# Shaping a minibinder against a Rieske domain

An exposed patch of leucine, methionine and aromatic side chains poses a chemical problem: a binder must cover the greasy surface while accommodating the charges and backbone groups around it. Here the patch belonged to a Rieske domain-containing protein from an Anaerolineae bacterium, and its partner was an 85-residue helical minibinder. All structures and binding effects described here were computed rather than measured.

Target sequence: MSMIERRMNMSQRVFLANLSDFSEKGRQVFSVQGSSVLVIKVAEQFYAVANHCPHLGLPLASGKVEGSTITCPFHGSKFDLASGENLDWVTSFAGLKIPQWSRRLLEMGKKPTPLQTFPIIVEEGKLYIEL

Starting binder: QLPPDYKSYDEMTDEERVAMARAFLPIYDRGYPSPEFVRANADLLTEENLQEIRDMLLAADTPIARVMAAFFERQIKKARARLAQ

The starting binder served as the initial running best. Below, target residues are labelled as such, and all others belong to the binder.

## Helices 2 and 4 on the hydrophobic patch

Predicted affinity following Y6S, F37V and L44Q turned out lower. In helix 2, F37 had covered target L105, M108 and G109, whereas valine only grazed target M108. Q44 still lay against target R104, and loop position 6 remained peripheral. Losing the broad ring plausibly mattered, though no swap was isolated.

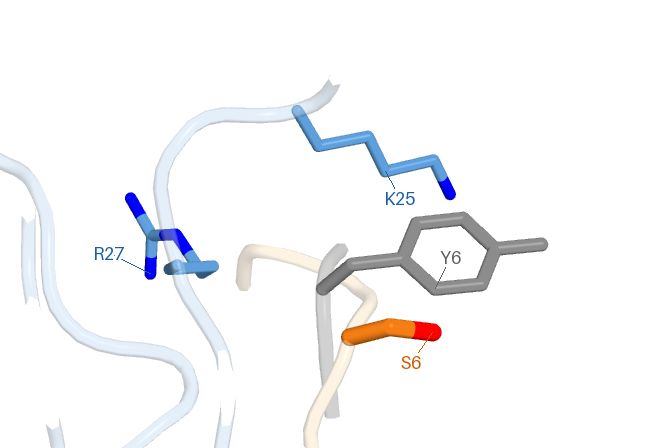
Y6S is shown near target K25 and R27, with the old side chain gray, the new one orange and target residues blue. Here and below, any dashes link polar atoms that lie close in one sampled model; only those that persist from model to model count as bonds in the text.

I64L, A65G and A81E, all in helix 4, were predicted to render the binder more potent than the running best. Leucine kept isoleucine's contact with target A94 and added target L96, perhaps because its branch lies farther from the backbone. G65 only brushed the target, and E81 made no lasting contact. Elsewhere, Y9 gained a hydrogen bond to the backbone of target A94. All three swaps were carried forward.

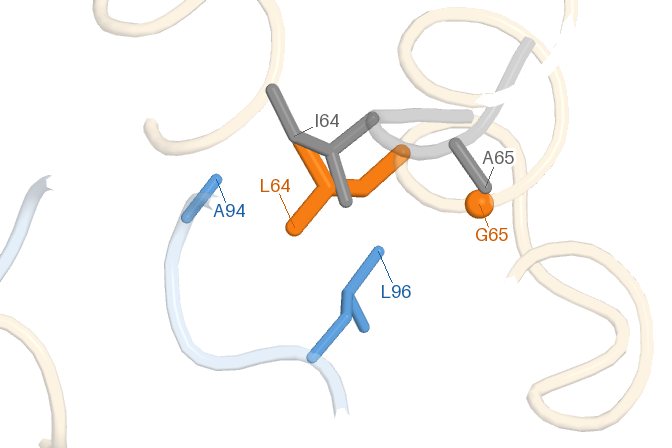
I64L and A65G are shown beside target A94 and L96.

D5G and F37H gave what was likely a better binder, by prediction, than the running best. Histidine still rested on target L105 and M108, and added hydrogen bonds to the backbone of target L105, M108 and G109. In the N-terminal loop, G5 skimmed the target, L2 gained contact with target A17 and D21, and the P3 backbone bonded to target Q28. Either the polar ring or glycine's flexibility could have helped, and both swaps were kept.

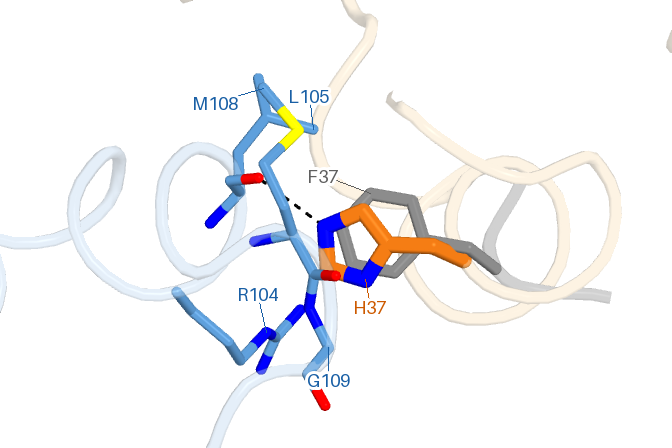
F37H is shown with target R104, L105, M108 and G109.

Next, M20T, H37L and N41Q were examined, and modelled binding was diminished. Leucine lacked histidine's hydrogen bonds and touched only target M108, while T20 in helix 1 kept target F74 but lost target P73. Q41 bonded to the backbone of target R104 and L105, apparently without making up the difference.

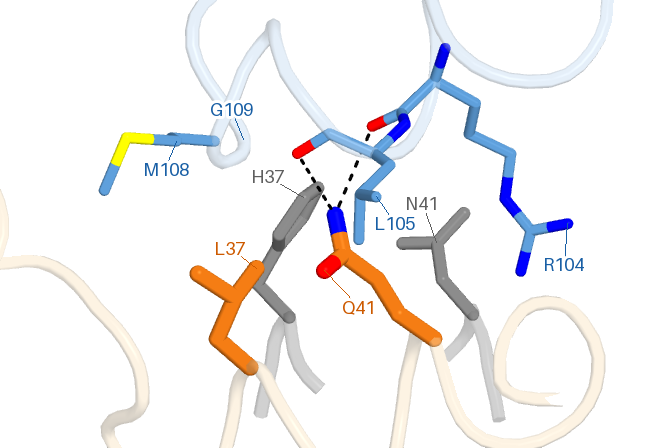
H37L and N41Q are shown with target R104, L105, M108 and G109.

The predicted effect of F24E, H37F and E73K was unfavorable for binding. In helix 1, E24 lost target P59 and placed a charge against nonpolar target L58 and F74, where shedding water was probably costly. F37 retained packing without histidine's hydrogen bonds, and position 73 stayed off the interface.

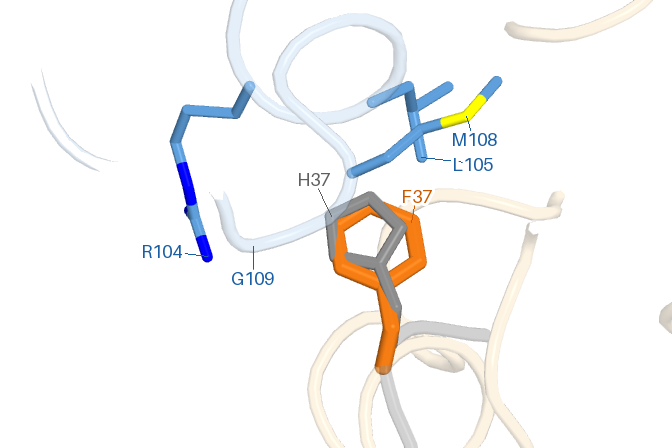
H37F is shown near target R104, L105, M108 and G109.

## The N-terminal loop and the helical face

Once L2D, Y9F and I27L were introduced, the modelled interaction weakened. D2 abandoned leucine's contacts with target A17, D21 and Q28. F9 preserved the backbone pairing with target S62 but lost the hydrogen bond to target A94, consistent with removal of the tyrosine hydroxyl. Position 27 met target L58 either way.

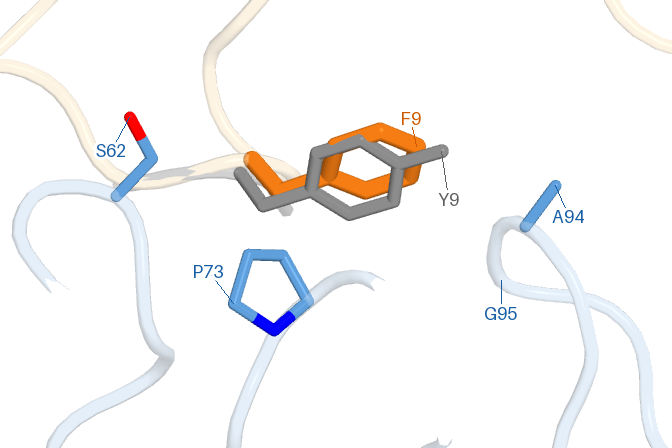
Y9F is shown with target S62, P73, A94 and G95.

Computed affinity following S8V, P33H and I53A turned out far lower. A53 in helix 3 still touched target P99 and W101, but a methyl group probably filled that space poorly. H33 lost proline's contact with target M108. V8 settled against target R27, while L2 and P3 lost contacts.

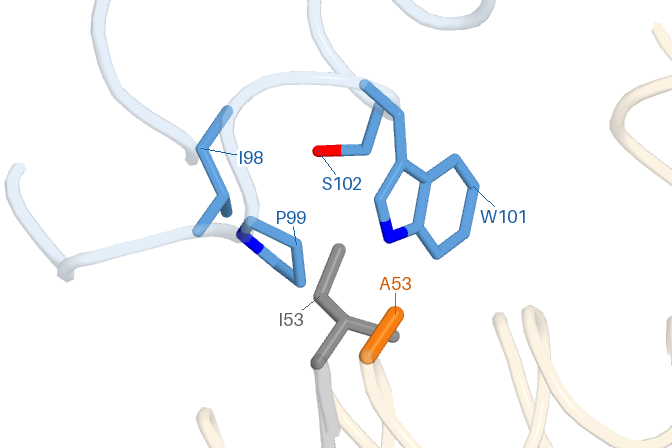
I53A is shown among target I98, P99, W101 and S102.

F24E, L44Q and L64A were expected to leave the binder much less potent than the running best. E24 hydrogen-bonded to target H75 but again lost target P59. Q44 gave up leucine's firm contact with target W101 and R104, and A64 no longer reached target L96. The new polar bond seemingly could not offset thinner hydrophobic coverage across three helices.

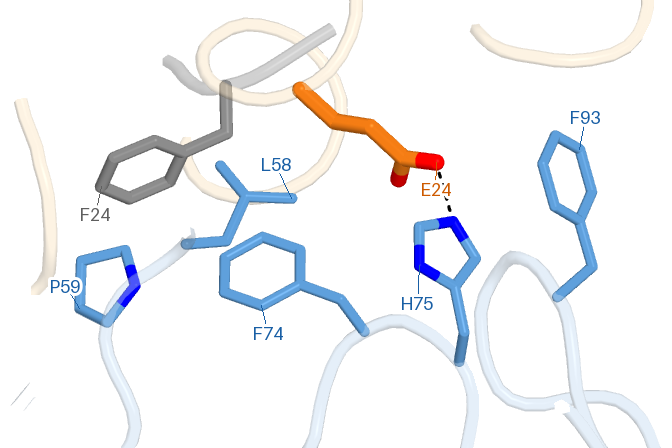
F24E is shown with target L58, P59, F74, H75 and F93.

L2S, S8A and F71M yielded a likely poorer binder in the predictions. S2 lost leucine's hold on target A17, D21 and Q28, and M71 in helix 4 lost the aromatic contact with target F93. Position 8 remained marginal, so the other two swaps seemed likelier causes.

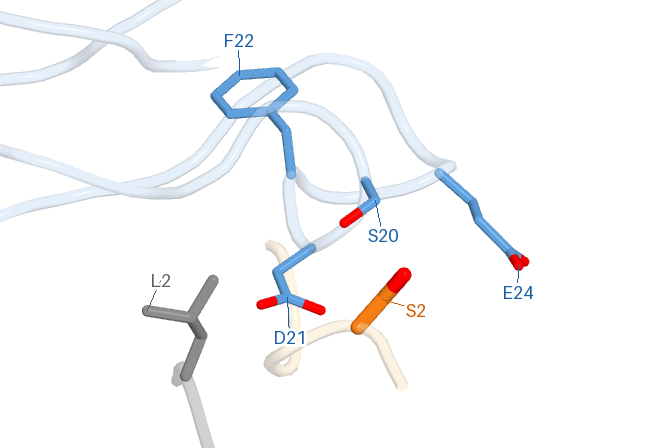
L2S is shown near target S20, D21, F22 and E24, with the old binder overlaid on the new pose.

When F24W, N49V and M68N were examined, predicted binding was sharply diminished. W24 kept the same partners, target L58, P59 and F74, and V49 stayed on target W101. In helix 4, N68 lost target L96 and set a polar amide against target F93 and A94. That mismatch was a plausible cause, though tryptophan's bulk could also have contributed.

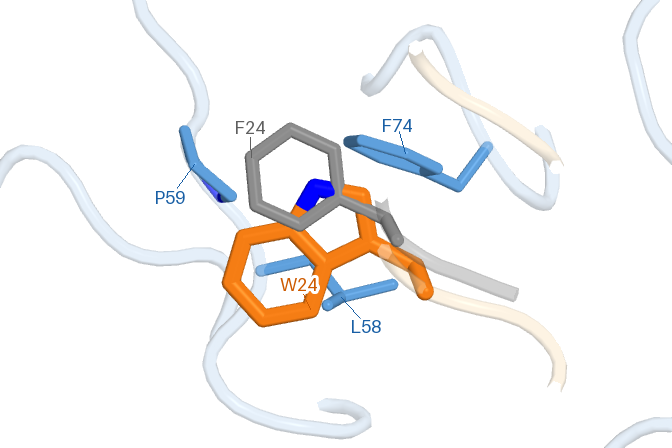
F24W is shown against target L58, P59 and F74.

The computed effect of P3A, S8G and L57M was roughly neutral for binding. A3 kept the bond to target Q28, which used the binder's backbone, and G8 was as peripheral as serine. M57 in helix 3 retained target L96 but lost target F93, while Y9 traded target A94 for target G63 and K64. Gains and losses may have balanced, and the running best stayed unchanged.

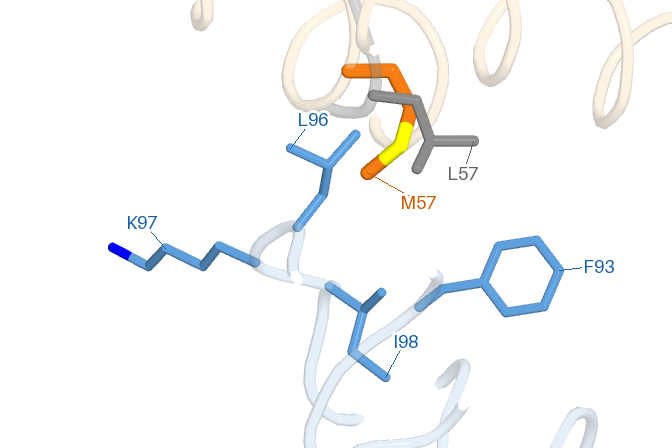
L57M is shown with target F93, L96, K97 and I98.

Once N49I and F72S were introduced, the predicted interaction weakened greatly. F72 in helix 4 had spanned target F93 and L105, whereas serine scarcely reached the former and probably left a hollow. I49 remained on target W101, but nearby E52 lost its hydrogen bond to that tryptophan.

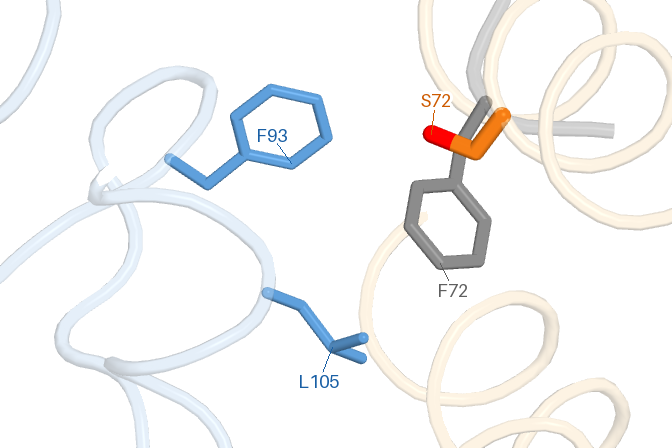
F72S is shown beside target F93 and L105.

## The rim and its neighboring helices

Predicted affinity following G5E and H37F turned out lower. E5 gained a hydrogen bond to target S23, while F37 kept the packing but lost histidine's bonds to the target backbone. Those missing bonds, or the return of an acidic, less flexible residue at position 5, could have explained the result.

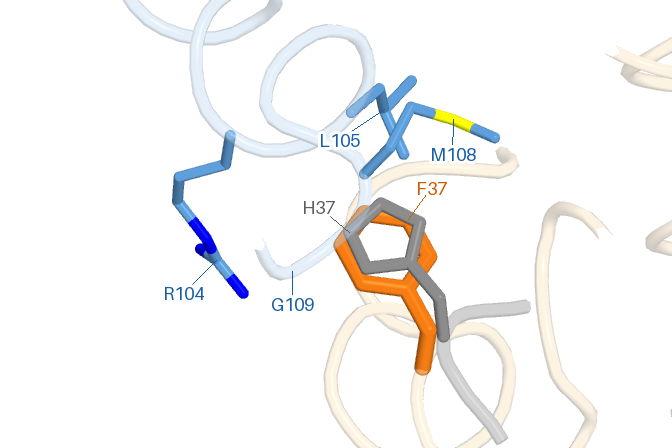
H37F is shown against target R104, L105, M108 and G109.

S8Q, D10W and M68Y were predicted to make the binder far less potent. Y68 lost target L96, as asparagine had, suggesting that flexible, nonpolar methionine fitted better. W10 still touched target K64 but could not complement its charge. Q8 leaned on target R27, and L2 and P3 lost contacts.

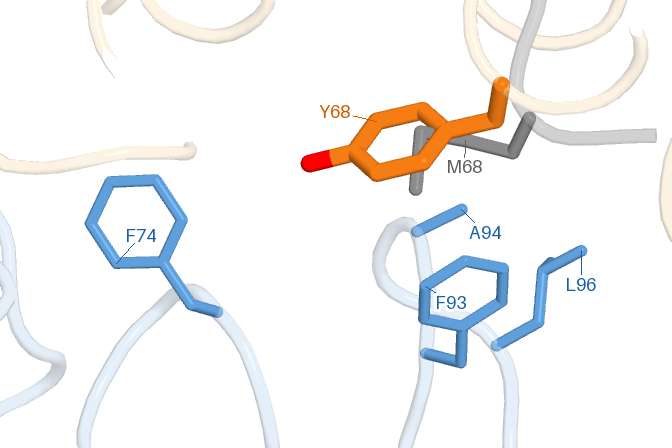
M68Y is shown with target F74, F93, A94 and L96.

L2R, S8T and Y9W produced what was modelled as a likely poorer binder. R2 came away from the target, and T8 stayed marginal. W9 kept the backbone pairing with target S62 and touched target P73 and A94, but, like phenylalanine, lacked tyrosine's hydrogen bond to target A94.

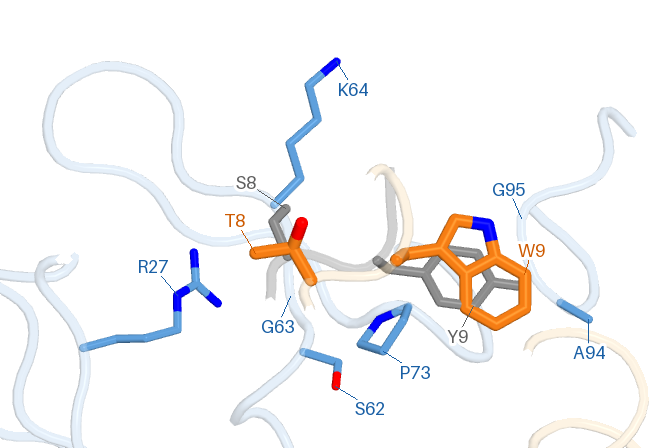
Y9W and S8T are shown near target R27, S62, K64, P73 and A94.

Y32H and E52G were then examined, and computed binding was greatly diminished. Y32 in helix 1 had contacted target L56, M108 and K110, hydrogen-bonding to the lysine; histidine retained only target L56. G52 in helix 3 lost both the contact with target P99 and the hydrogen bond to target W101. Shortened reach in both places probably contributed.

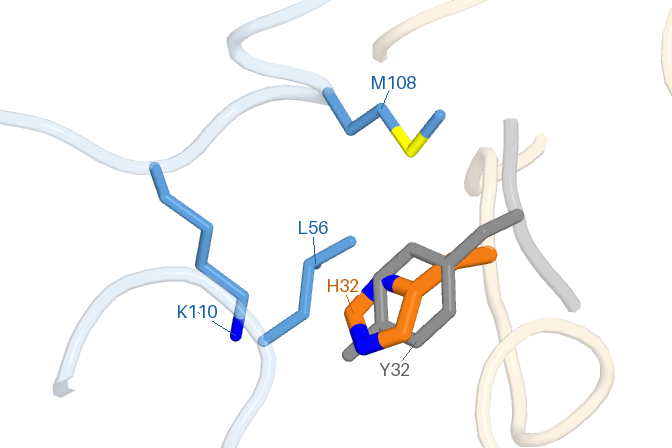
Y32H is shown with target L56, M108 and K110.

The predicted effect of Y32F, P33S and H37F was favorable for binding, and all three were kept. F32 left target L56 and K110 and joined F37 on target L105 and M108, while S33 lost contact with the target. The paired nonpolar rings may have covered this patch well enough to outweigh the lost hydrogen bonds. H37F had also appeared in poorer designs, so its value could not be judged apart from the accompanying swaps.

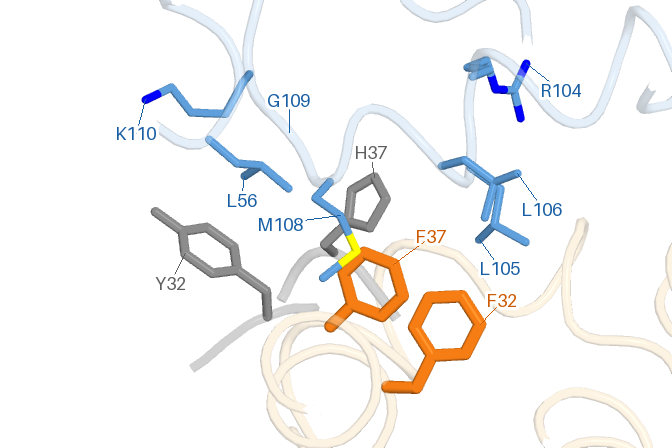
H37F and Y32F are shown with target L56, L105, M108 and K110.

## The whole interface

This design was the overall best, predicted to bind far better than the start, with a confidently modelled interface. It carried D5G, Y32F, P33S, I64L, A65G and A81E, with position 37 back at phenylalanine.

Final binder: QLPPGYKSYDEMTDEERVAMARAFLPIYDRGFSSPEFVRANADLLTEENLQEIRDMLLAADTPLGRVMAAFFERQIKKARERLAQ

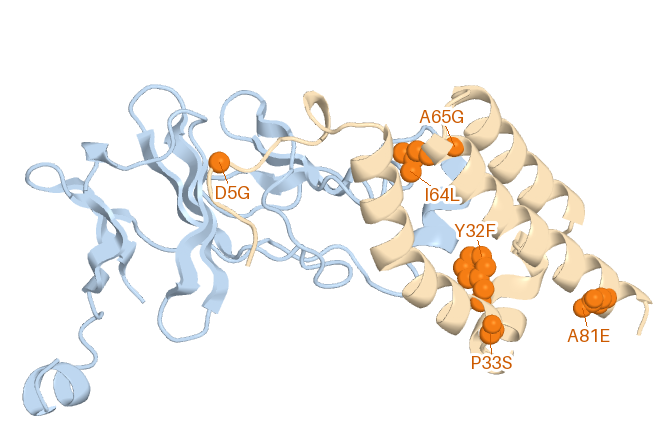
The final complex is shown with the target pale blue, the binder pale orange and side chains differing from the start as orange spheres.

The predictions favored broad hydrophobic coverage. That meant aromatic F24 and Y28 around target H75 and F93, F32 and F37 on target L105 and M108, and F72 on target F93. It also meant substantial nonpolar chains, with L44 and I53 at target W101, and L57, L64 and M68 across target F93, A94 and L96.

Polar groups were favored where they had partners: Y9 with the backbone of target S62 and A94, E52 with target W101, and D10 and E11 in salt bridges with target K64 and K25, respectively. Histidine was also compatible with position 37.

Because swaps came in groups, these preferences remained inferences. On balance, the predictions argued against shrinking positions 52, 53, 64 or 72, charging position 24, removing the ring at 37, or replacing Y9 or M68 with the alternatives tried.